Substitutions in an antibody Fv against a DUF1653 domain-containing protein

The target, a DUF1653 domain-containing protein, had the sequence: MNTREIKIGAKYRHFKGNEYLVLHVAKHSETLEEYVVYQALYGERGIWIRPLEMFLSMKEVEEKQVFRFEEIL

The starting Fv, numbered sequentially along each chain, was: VH: QVHLVQSGAEVKEPGSSVTVSCKASGGFSNIPGISWVRQAPGQGLEWMGGINRVLDTITSAQRFQGRVTFTADESTTTVYMDLSSLRSDDTAVYYCARVLLQPEGGPNYYEILGMDSWGQGTLVTVSS VL: EIVMTQSPATLSLSSGERATLSCRASRSVSTDLAWYQQKPGQAPRLLIYDGAFLQTGFSARFAGSGSGTEFTLTISSLQSEDSAIYYCQQGYDSSSITFGQGTKVEIK

The predicted pose of the binder on its target:
Amino acid sequence: MNTREIKIGAKYRHFKGNEYLVLHVAKHSETLEEYVVYQALYGERGIWIRPLEMFLSMKEVEEKQVFRFEEIL
Amino acid sequence: QVHLVQSGAEVKEPGSSVTVSCKASGGFSNIPGISWVRQAPGQGLEWMGGINRVLDTITSAQRFQGRVTFTADESTTTVYMDLSSLRSDDTAVYYCARVLLQPEGGPNYYEILGMDSWGQGTLVTVSS
Amino acid sequence: EIVMTQSPATLSLSSGERATLSCRASRSVSTDLAWYQQKPGQAPRLLIYDGAFLQTGFSARFAGSGSGTEFTLTISSLQSEDSAIYYCQQGYDSSSITFGQGTKVEIK
């Protein structure tokens, strides 16, 4: 199991190729579930949230497991 | 929280048309897309199509193409489903639902997370 | 179109038992699989999204798993309020979204 830690302020590449900037991690005020706040580095540069666990998860692509979002160093 | 309120039940003759409305009572700001799903009595769920408001596109399921139209009125925050050439097997409960979209690695790639808020449903009965 | 097949058609169990519902896709849908709960006279409710993530408002007794063509919904300790029909739905092909035919869960 991959237990990556999110890096606030870092860029991440989605496995489909485009890049995002992680702005913050926020907690849901009722459930305490953590959400990544991230910004698209393309188009209108929209700001999105999704669960932290989902952001760091793996995706199956053509029978291979890949990072949904991979940090760009 | 999104509240989708649909128009009331309808009884229609074969060959006629029906319009079902779906009002977003809190406005469209939290609605990236609206899908329409119907359920015939005692049957499962059937996706009909919908509006993607992020990409400004409309999609209809192939079996309904030519018979179904989806429109939105921004001023009343209402989405409409128009179904024409009605027949008895169109008798169903028609639902509108908010579709949650997430960016999925490109400007034209959006992941559909699911339909997380549903209207109450509109029964359309097509008499024989 | 991608055909979604659920089994069993009906699952009849005692309160407190573990329920296991299966959903199979005719071709891979990656993790783009949602589960819905529908009680009589009500609209469906989103329960699981992206194969495994629990929607807010549902008990942790519900768990989704799988990817590709085989998916499972598990209810770890069945409660009376869990009596419903459960549908899976693929969103992999966003131009042709499809649902399984449903699994009815009932308490003996």
């Amino acid at each position: 199991m991959n237990t990556r830690e999110i890096k606030i302020g870092a860029k991440y590449r989605h496995f489909k190729g485009n890049e995002y900037l992680v702005l913050h991690v926020a907690k849901h005020s009722e459930t305490l579930e953590e959400y990544v706040v991230y910004q698209a580095l393309y188009g209108e540069r929209g700001i999105w949230i999704r669960p932290l666990e989902m952001f760091l998860s793996m995706k199956e692509v053509e029978e291979k497991q890949v990072f949904r979002f991979e940090e760009i160093l | 929280q999104v509240h989708l309120v649909q128009s009331g039940a309808e009884v229609k003759e074969p060959g006629s048309s029906v319009t079902v409305s779906c009002k977003a009572s809190g406005g469209f700001s939290n609605i990236p897309g609206i899908s329409w799903v119907r359920q015939a009595p005692g049957q499962g769920l059937e996706w009909m199509g919908g509006i993607n408001r992020v990409l400004d596109t409309i999609t209809s399921a192939q079996r309904f193409q030519g018979r179904v139209t989806f429109t939105a009125d921004e001023s009343t925050t209402t989405v409409y489903m128009d179904l024409s050439s009605l027949r008895s097997d169109d008798t169903a409960v028609y639902y509108c639902a908010r579709v949650l979209l997430q960016p999925e690695g490109g400007p034209n790639y959006y992941e559909i997370l699911g339909m997380d808020s549903w209207g109450q449903g509109t029964l359309v009965t097509v008499s024989s | 179109e991608i055909v979604m097949t659920q089994s069993p058609a009906t699952l009849s169990l005692s309160s407190g038992e573990r329920a296991t519902l299966s959903c199979r896709a005719s071709r891979s849908v990656s993790t783009d699989l949602a589960w819905y709960q529908q009680k009589p006279g009500q609209a469906p409710r989103l329960l699981i999204y992206d194969g495994a993530f629990l929607q807010t408002g549902f008990s942790a007794r519900f768990a989704g798993s799988g990817s590709g063509t085989e998916f499972t919904l598990t209810i770890s300790s069945l409660q009376s309020e869990d009596s419903a029909i459960y549908y899976c739905q693929q969103g992999y092909d966003s131009s042709s979204i499809t649902f399984g035919q449903g699994t009815k869960v009932e308490i003996k």

All structures and binding outcomes described here were predicted by computation, and none was measured in an assay.

The first step examined heavy-chain Y110W, which was predicted to leave binding about the same. Tyrosine and tryptophan both lay against target W48, suggesting that either aromatic ring suited this CDR-H3 position. The starting design remained the template, the best design so far.

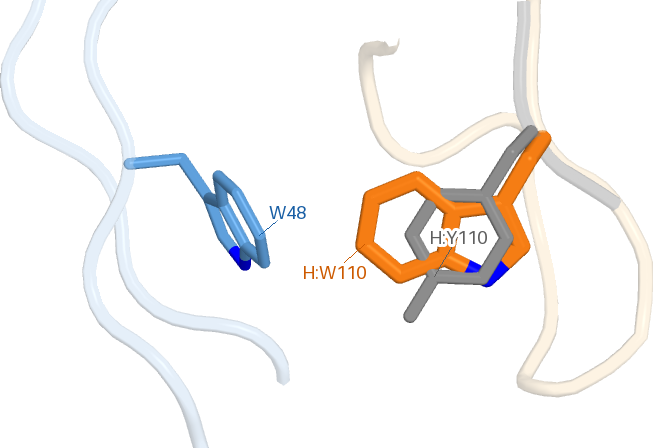
Heavy-chain Y110W beside target W48, with the old side chain in gray, the new one in orange and the target in blue. Here and below, any dashes link polar atoms that lie close in one sampled model; a bond that most other predictions lack is treated as absent in the text.

As a variant of the template, light-chain F53I was a weaker predicted binder and was dropped. In CDR-L2, F53 had rested on the helical target residues E53 and M54, whereas the variant could not be placed reliably. In this setting, a branched side chain may have covered that surface less well than a flat ring.

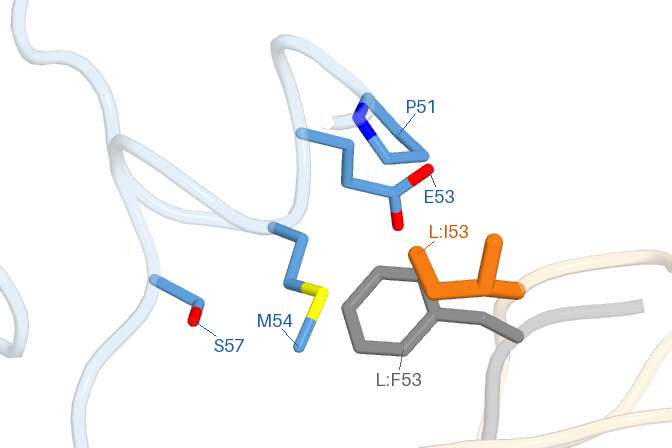
Light-chain F53I with target P51, E53, M54 and S57.

For light-chain S30R, the computed consequence was poorer binding, and the template stood. This CDR-L1 serine had hydrogen-bonded to the backbone of target E60. The variant had no dependable bound structure, but a long, positive arginine may have fitted badly so near target K59.

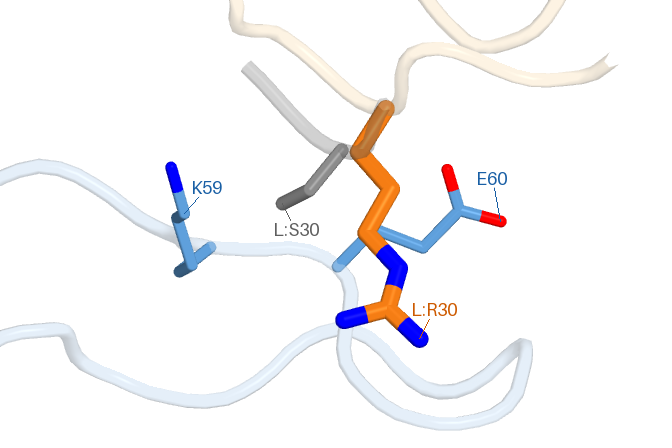
Light-chain S30R with target K59 and E60.

On the next prediction, heavy-chain V54I, P103Q and Y109N together made binding stronger. Position 54 made no steady contact before or after. Q103 kept proline's packing on target W48 and its backbone hydrogen bond to R50, and traded packing on Y20 for a hydrogen bond to Y42, something proline's side chain cannot form. N109 only grazed target K16, where tyrosine had packed. Heavy-chain E111 gained a salt bridge to K16, while some neighboring loop contacts were lost. No substitution could be credited alone, and all three entered the template.

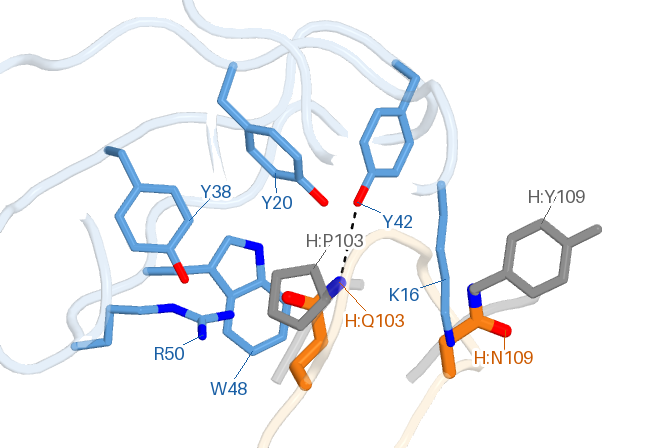
Heavy-chain P103Q and Y109N with target K16, Y20, Y42, W48 and R50.

Heavy-chain S29F was examined next, with no predicted effect on binding. Neither residue at this CDR-H1 position steadily touched the target. Heavy-chain Q102 picked up packing on target M54, but the template was unchanged.

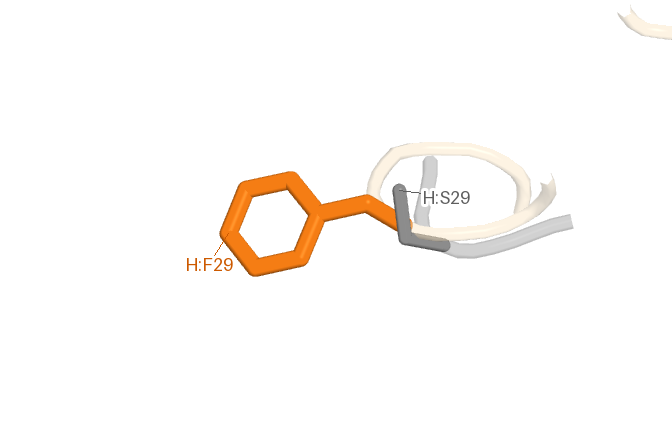
Heavy-chain S29F, with no target residue close enough to draw.

The variant combining heavy-chain G106H, Y110R and L113D with light-chain F53M was a far weaker predicted binder and was discarded. G106 had skimmed target N18, Y20 and Y42, Y110 had brushed W48, L113 had brushed M54, and F53 had packed on E53 and M54. No trustworthy complex emerged. New charges beside hydrophobic surfaces were one plausible cause, and crowding at the glycine was another.

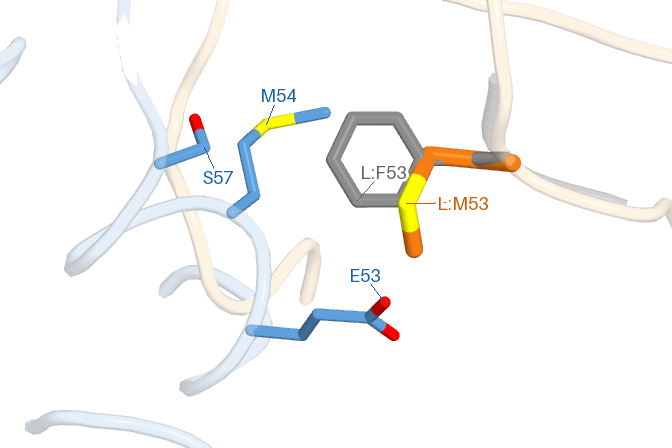
Light-chain F53M, laid onto the template's pose, with target E53, M54 and S57.

For heavy-chain G105K and G106N with light-chain T31R and F53V, the modelled consequence was much poorer binding, so the template stood. The backbone of G105 had hydrogen-bonded to target N18, and T31 had both bonded to and packed on K59. The variant's position was uncertain. It may have suffered from losing flexible glycines, placing arginine against lysine, or shrinking the side chain over M54.

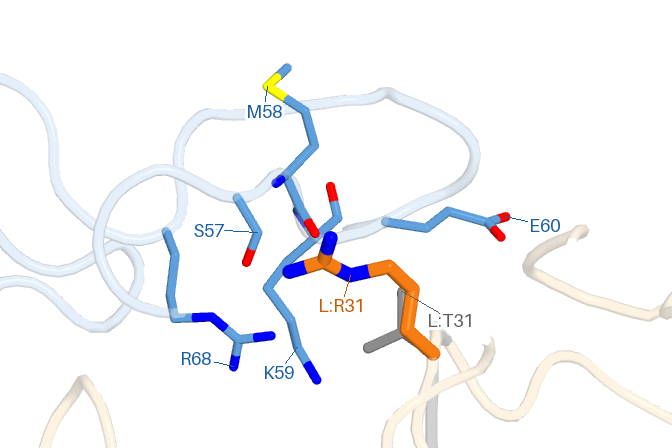
Light-chain T31R, laid onto the template's pose, with target S57, M58, K59, E60 and R68.

By prediction, heavy-chain G106A and L113M with light-chain Y49L made binding far weaker, and they were set aside. A106 skimmed the same target residues as glycine. M113 packed more fully on target M54, but framework position 49 lost its hold on that methionine, and heavy-chain E111 lost its salt bridge to K59. These losses may have contributed, as may strain from replacing a loop glycine.

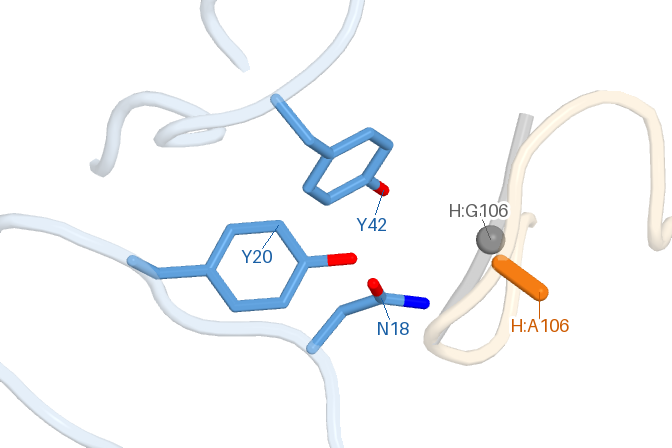
Heavy-chain G106A with target N18, Y20 and Y42.

The next step joined heavy-chain S29F, Y110W and I112W with light-chain G91S, and predicted binding was enhanced. W110 packed on target W48, which tyrosine had by now only brushed; the other three positions made no steady contact. Hydrogen bonds appeared from heavy-chain Q102 to target R50 and from light-chain S28 to E60, while heavy-chain Q103 lost Y42 and E111 lost K59. S29F and Y110W had each been neutral alone, so the gain may have depended on the other substitutions or on the combination. All four were carried forward.

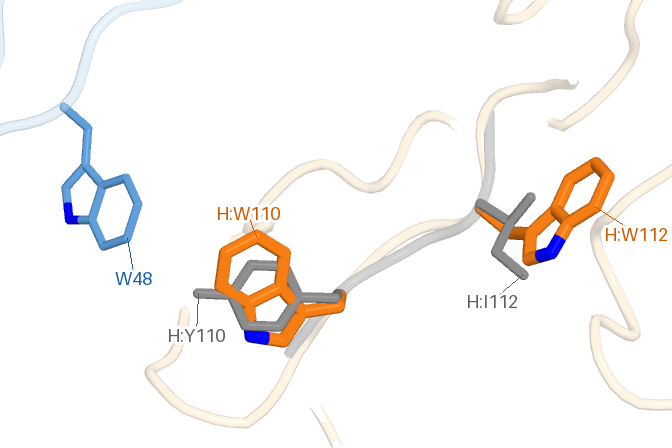
Heavy-chain Y110W and I112W with target W48.

Relative to this template, heavy-chain Q102S with light-chain S30R, Y49F and D50N gave a far weaker predicted binder, which was rejected. Q102 had bonded to and packed on target R50, S30 had bonded to E60, Y49 had rested on M54, and D50 had formed a salt bridge with R68. The variant could not be placed with confidence. Removing an acid and adding an arginine probably suited this basic surface poorly, and S30R had already been unfavorable alone.

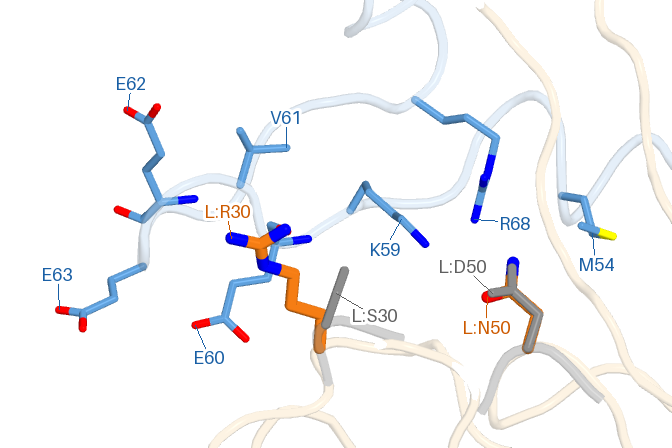
Light-chain S30R and D50N with target M54, K59, E60 and R68.

For heavy-chain Q102L and Q103P with light-chain A52F and F53I, the computed result was that binding held, and the template was retained. L102 still packed on target R50 but could not hydrogen-bond to it, while P103 kept the W48 and R50 contacts. Heavy-chain E104 exchanged its salt bridges to R50 and R68 for one to K16. F52 newly reached target E53 and S57, and I53 lay on P51, E53 and M54. Since F53I alone had weakened predicted binding earlier, the neighboring ring may have compensated.

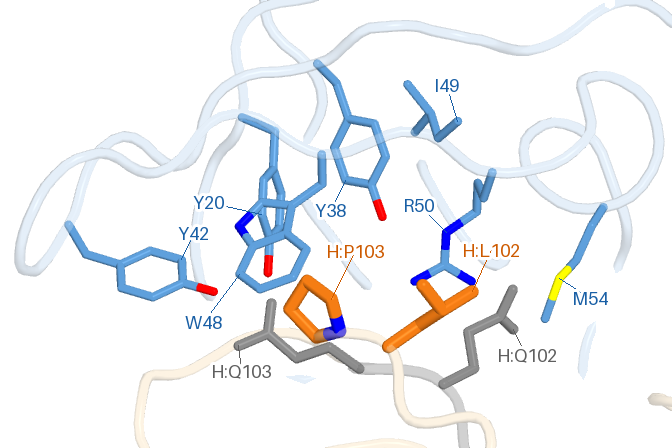
Heavy-chain Q102L and Q103P with target Y20, Y42, W48, R50 and M54.

On prediction, light-chain G51A made binding no different and was not kept. Although it sat between the contact residues D50 and F53 of CDR-L2, neither glycine nor alanine steadily engaged the target.

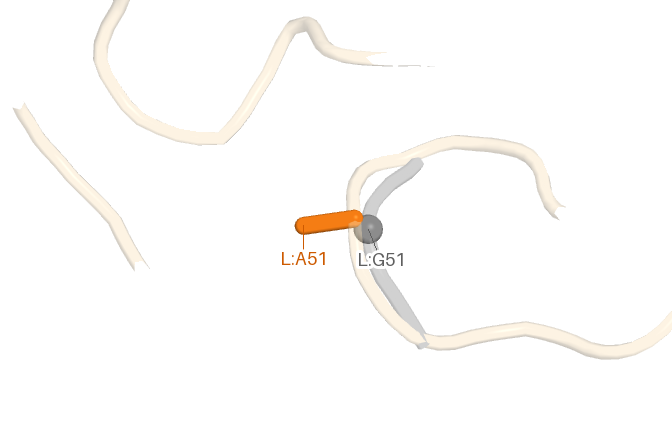
Light-chain G51A, with no target residue close enough to draw.

Heavy-chain N30G was then examined, and predicted binding stayed about level. This CDR-H1 position lay off the interface in both forms. Heavy-chain Q102 and L113 gained packing on target M54, but the template remained as it was.

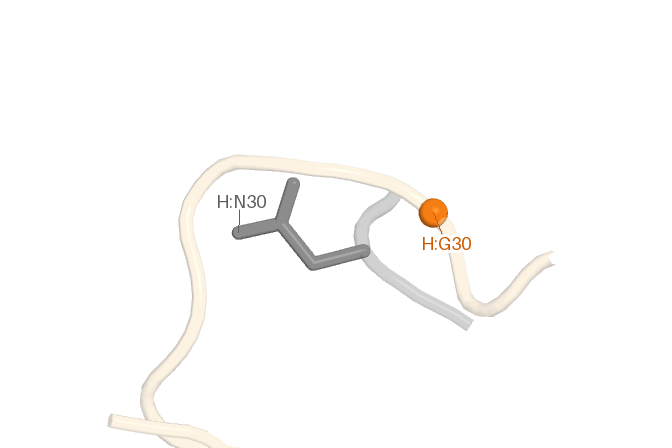
Heavy-chain N30G, with no target residue close enough to draw.

As a variant of the template, heavy-chain E111A was a stronger predicted binder and was adopted. Glutamate had formed a salt bridge with target K16, whereas alanine made no steady contact. Elsewhere in the heavy chain, N109 now packed on K16, Q103 regained its hydrogen bond to Y42, and Q102 packed on M54. The salt bridge may not have repaid the cost of partly burying a charge, or the smaller residue may have let the loop settle.

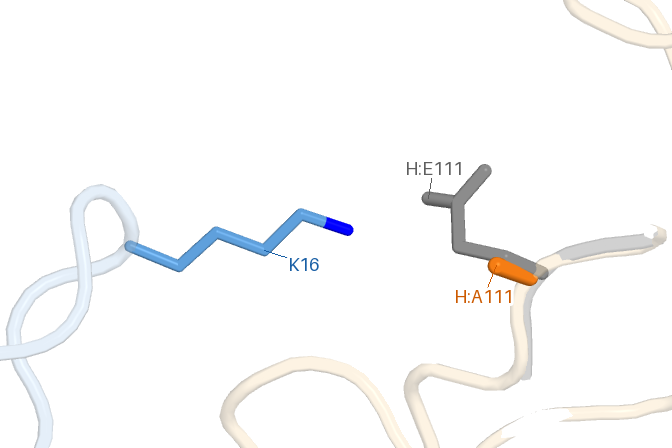
Heavy-chain E111A with target K16.

For heavy-chain Q102D, G105M and P107Y with light-chain S28H, the predicted consequence was a steep fall in binding, and the template stood. Q102 had engaged target R50 and M54, G105 had bonded to N18, P107 had rested on Y42, and S28 had bonded to E60. No reliable complex was obtained. Replacing both glycine and proline may have reshaped the tip of CDR-H3, though the substitutions could not be separated.

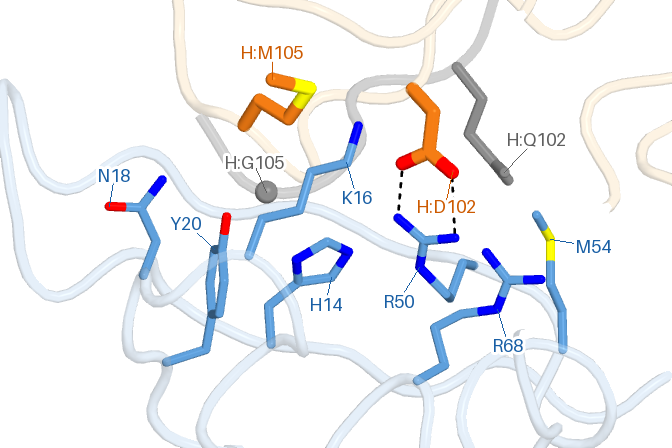
Heavy-chain Q102D and G105M with target H14, K16, N18, Y20, R50 and M54.

The best design carried heavy-chain S29F, V54I, P103Q, Y109N, Y110W, E111A and I112W with light-chain G91S. Its predicted binding was far better than that of the start, with a moderately confident interface. Its sequence was: VH: QVHLVQSGAEVKEPGSSVTVSCKASGGFFNIPGISWVRQAPGQGLEWMGGINRILDTITSAQRFQGRVTFTADESTTTVYMDLSSLRSDDTAVYYCARVLLQQEGGPNNWAWLGMDSWGQGTLVTVSS VL: EIVMTQSPATLSLSSGERATLSCRASRSVSTDLAWYQQKPGQAPRLLIYDGAFLQTGFSARFAGSGSGTEFTLTISSLQSEDSAIYYCQQSYDSSSITFGQGTKVEIK

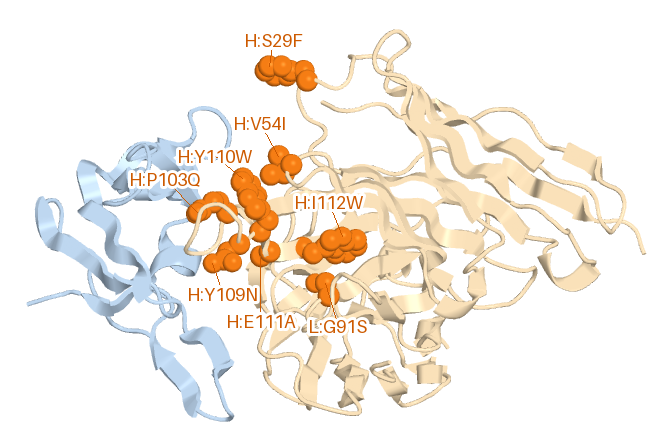
The final complex, with the target in pale blue, the Fv in pale orange and the changed side chains as orange spheres.

In the heavy chain, the predictions favored a CDR-H3 with an aromatic residue at 110 against target W48, acidic E104 beside R50 and R68, and a small, uncharged residue at 111. Glutamines at 102 and 103 bonded to target R50 and Y42, although leucine and proline were tolerated in one combination. G105, G106 and P107 seemed best preserved, since every variant altering them fared much worse, always alongside other substitutions.

In the light chain, the predictions favored acidic D32 and D50 facing target K59 and R68, and small hydroxyl-bearing residues at 28, 30, 31 and 67 along K59 and E60. Target M54 and its helix were well served by aromatic Y49 and F53. The predictions argued against arginine near target K59, and against shrinking F53 without nearby compensation. Single substitutions away from the interface offered no predicted gain.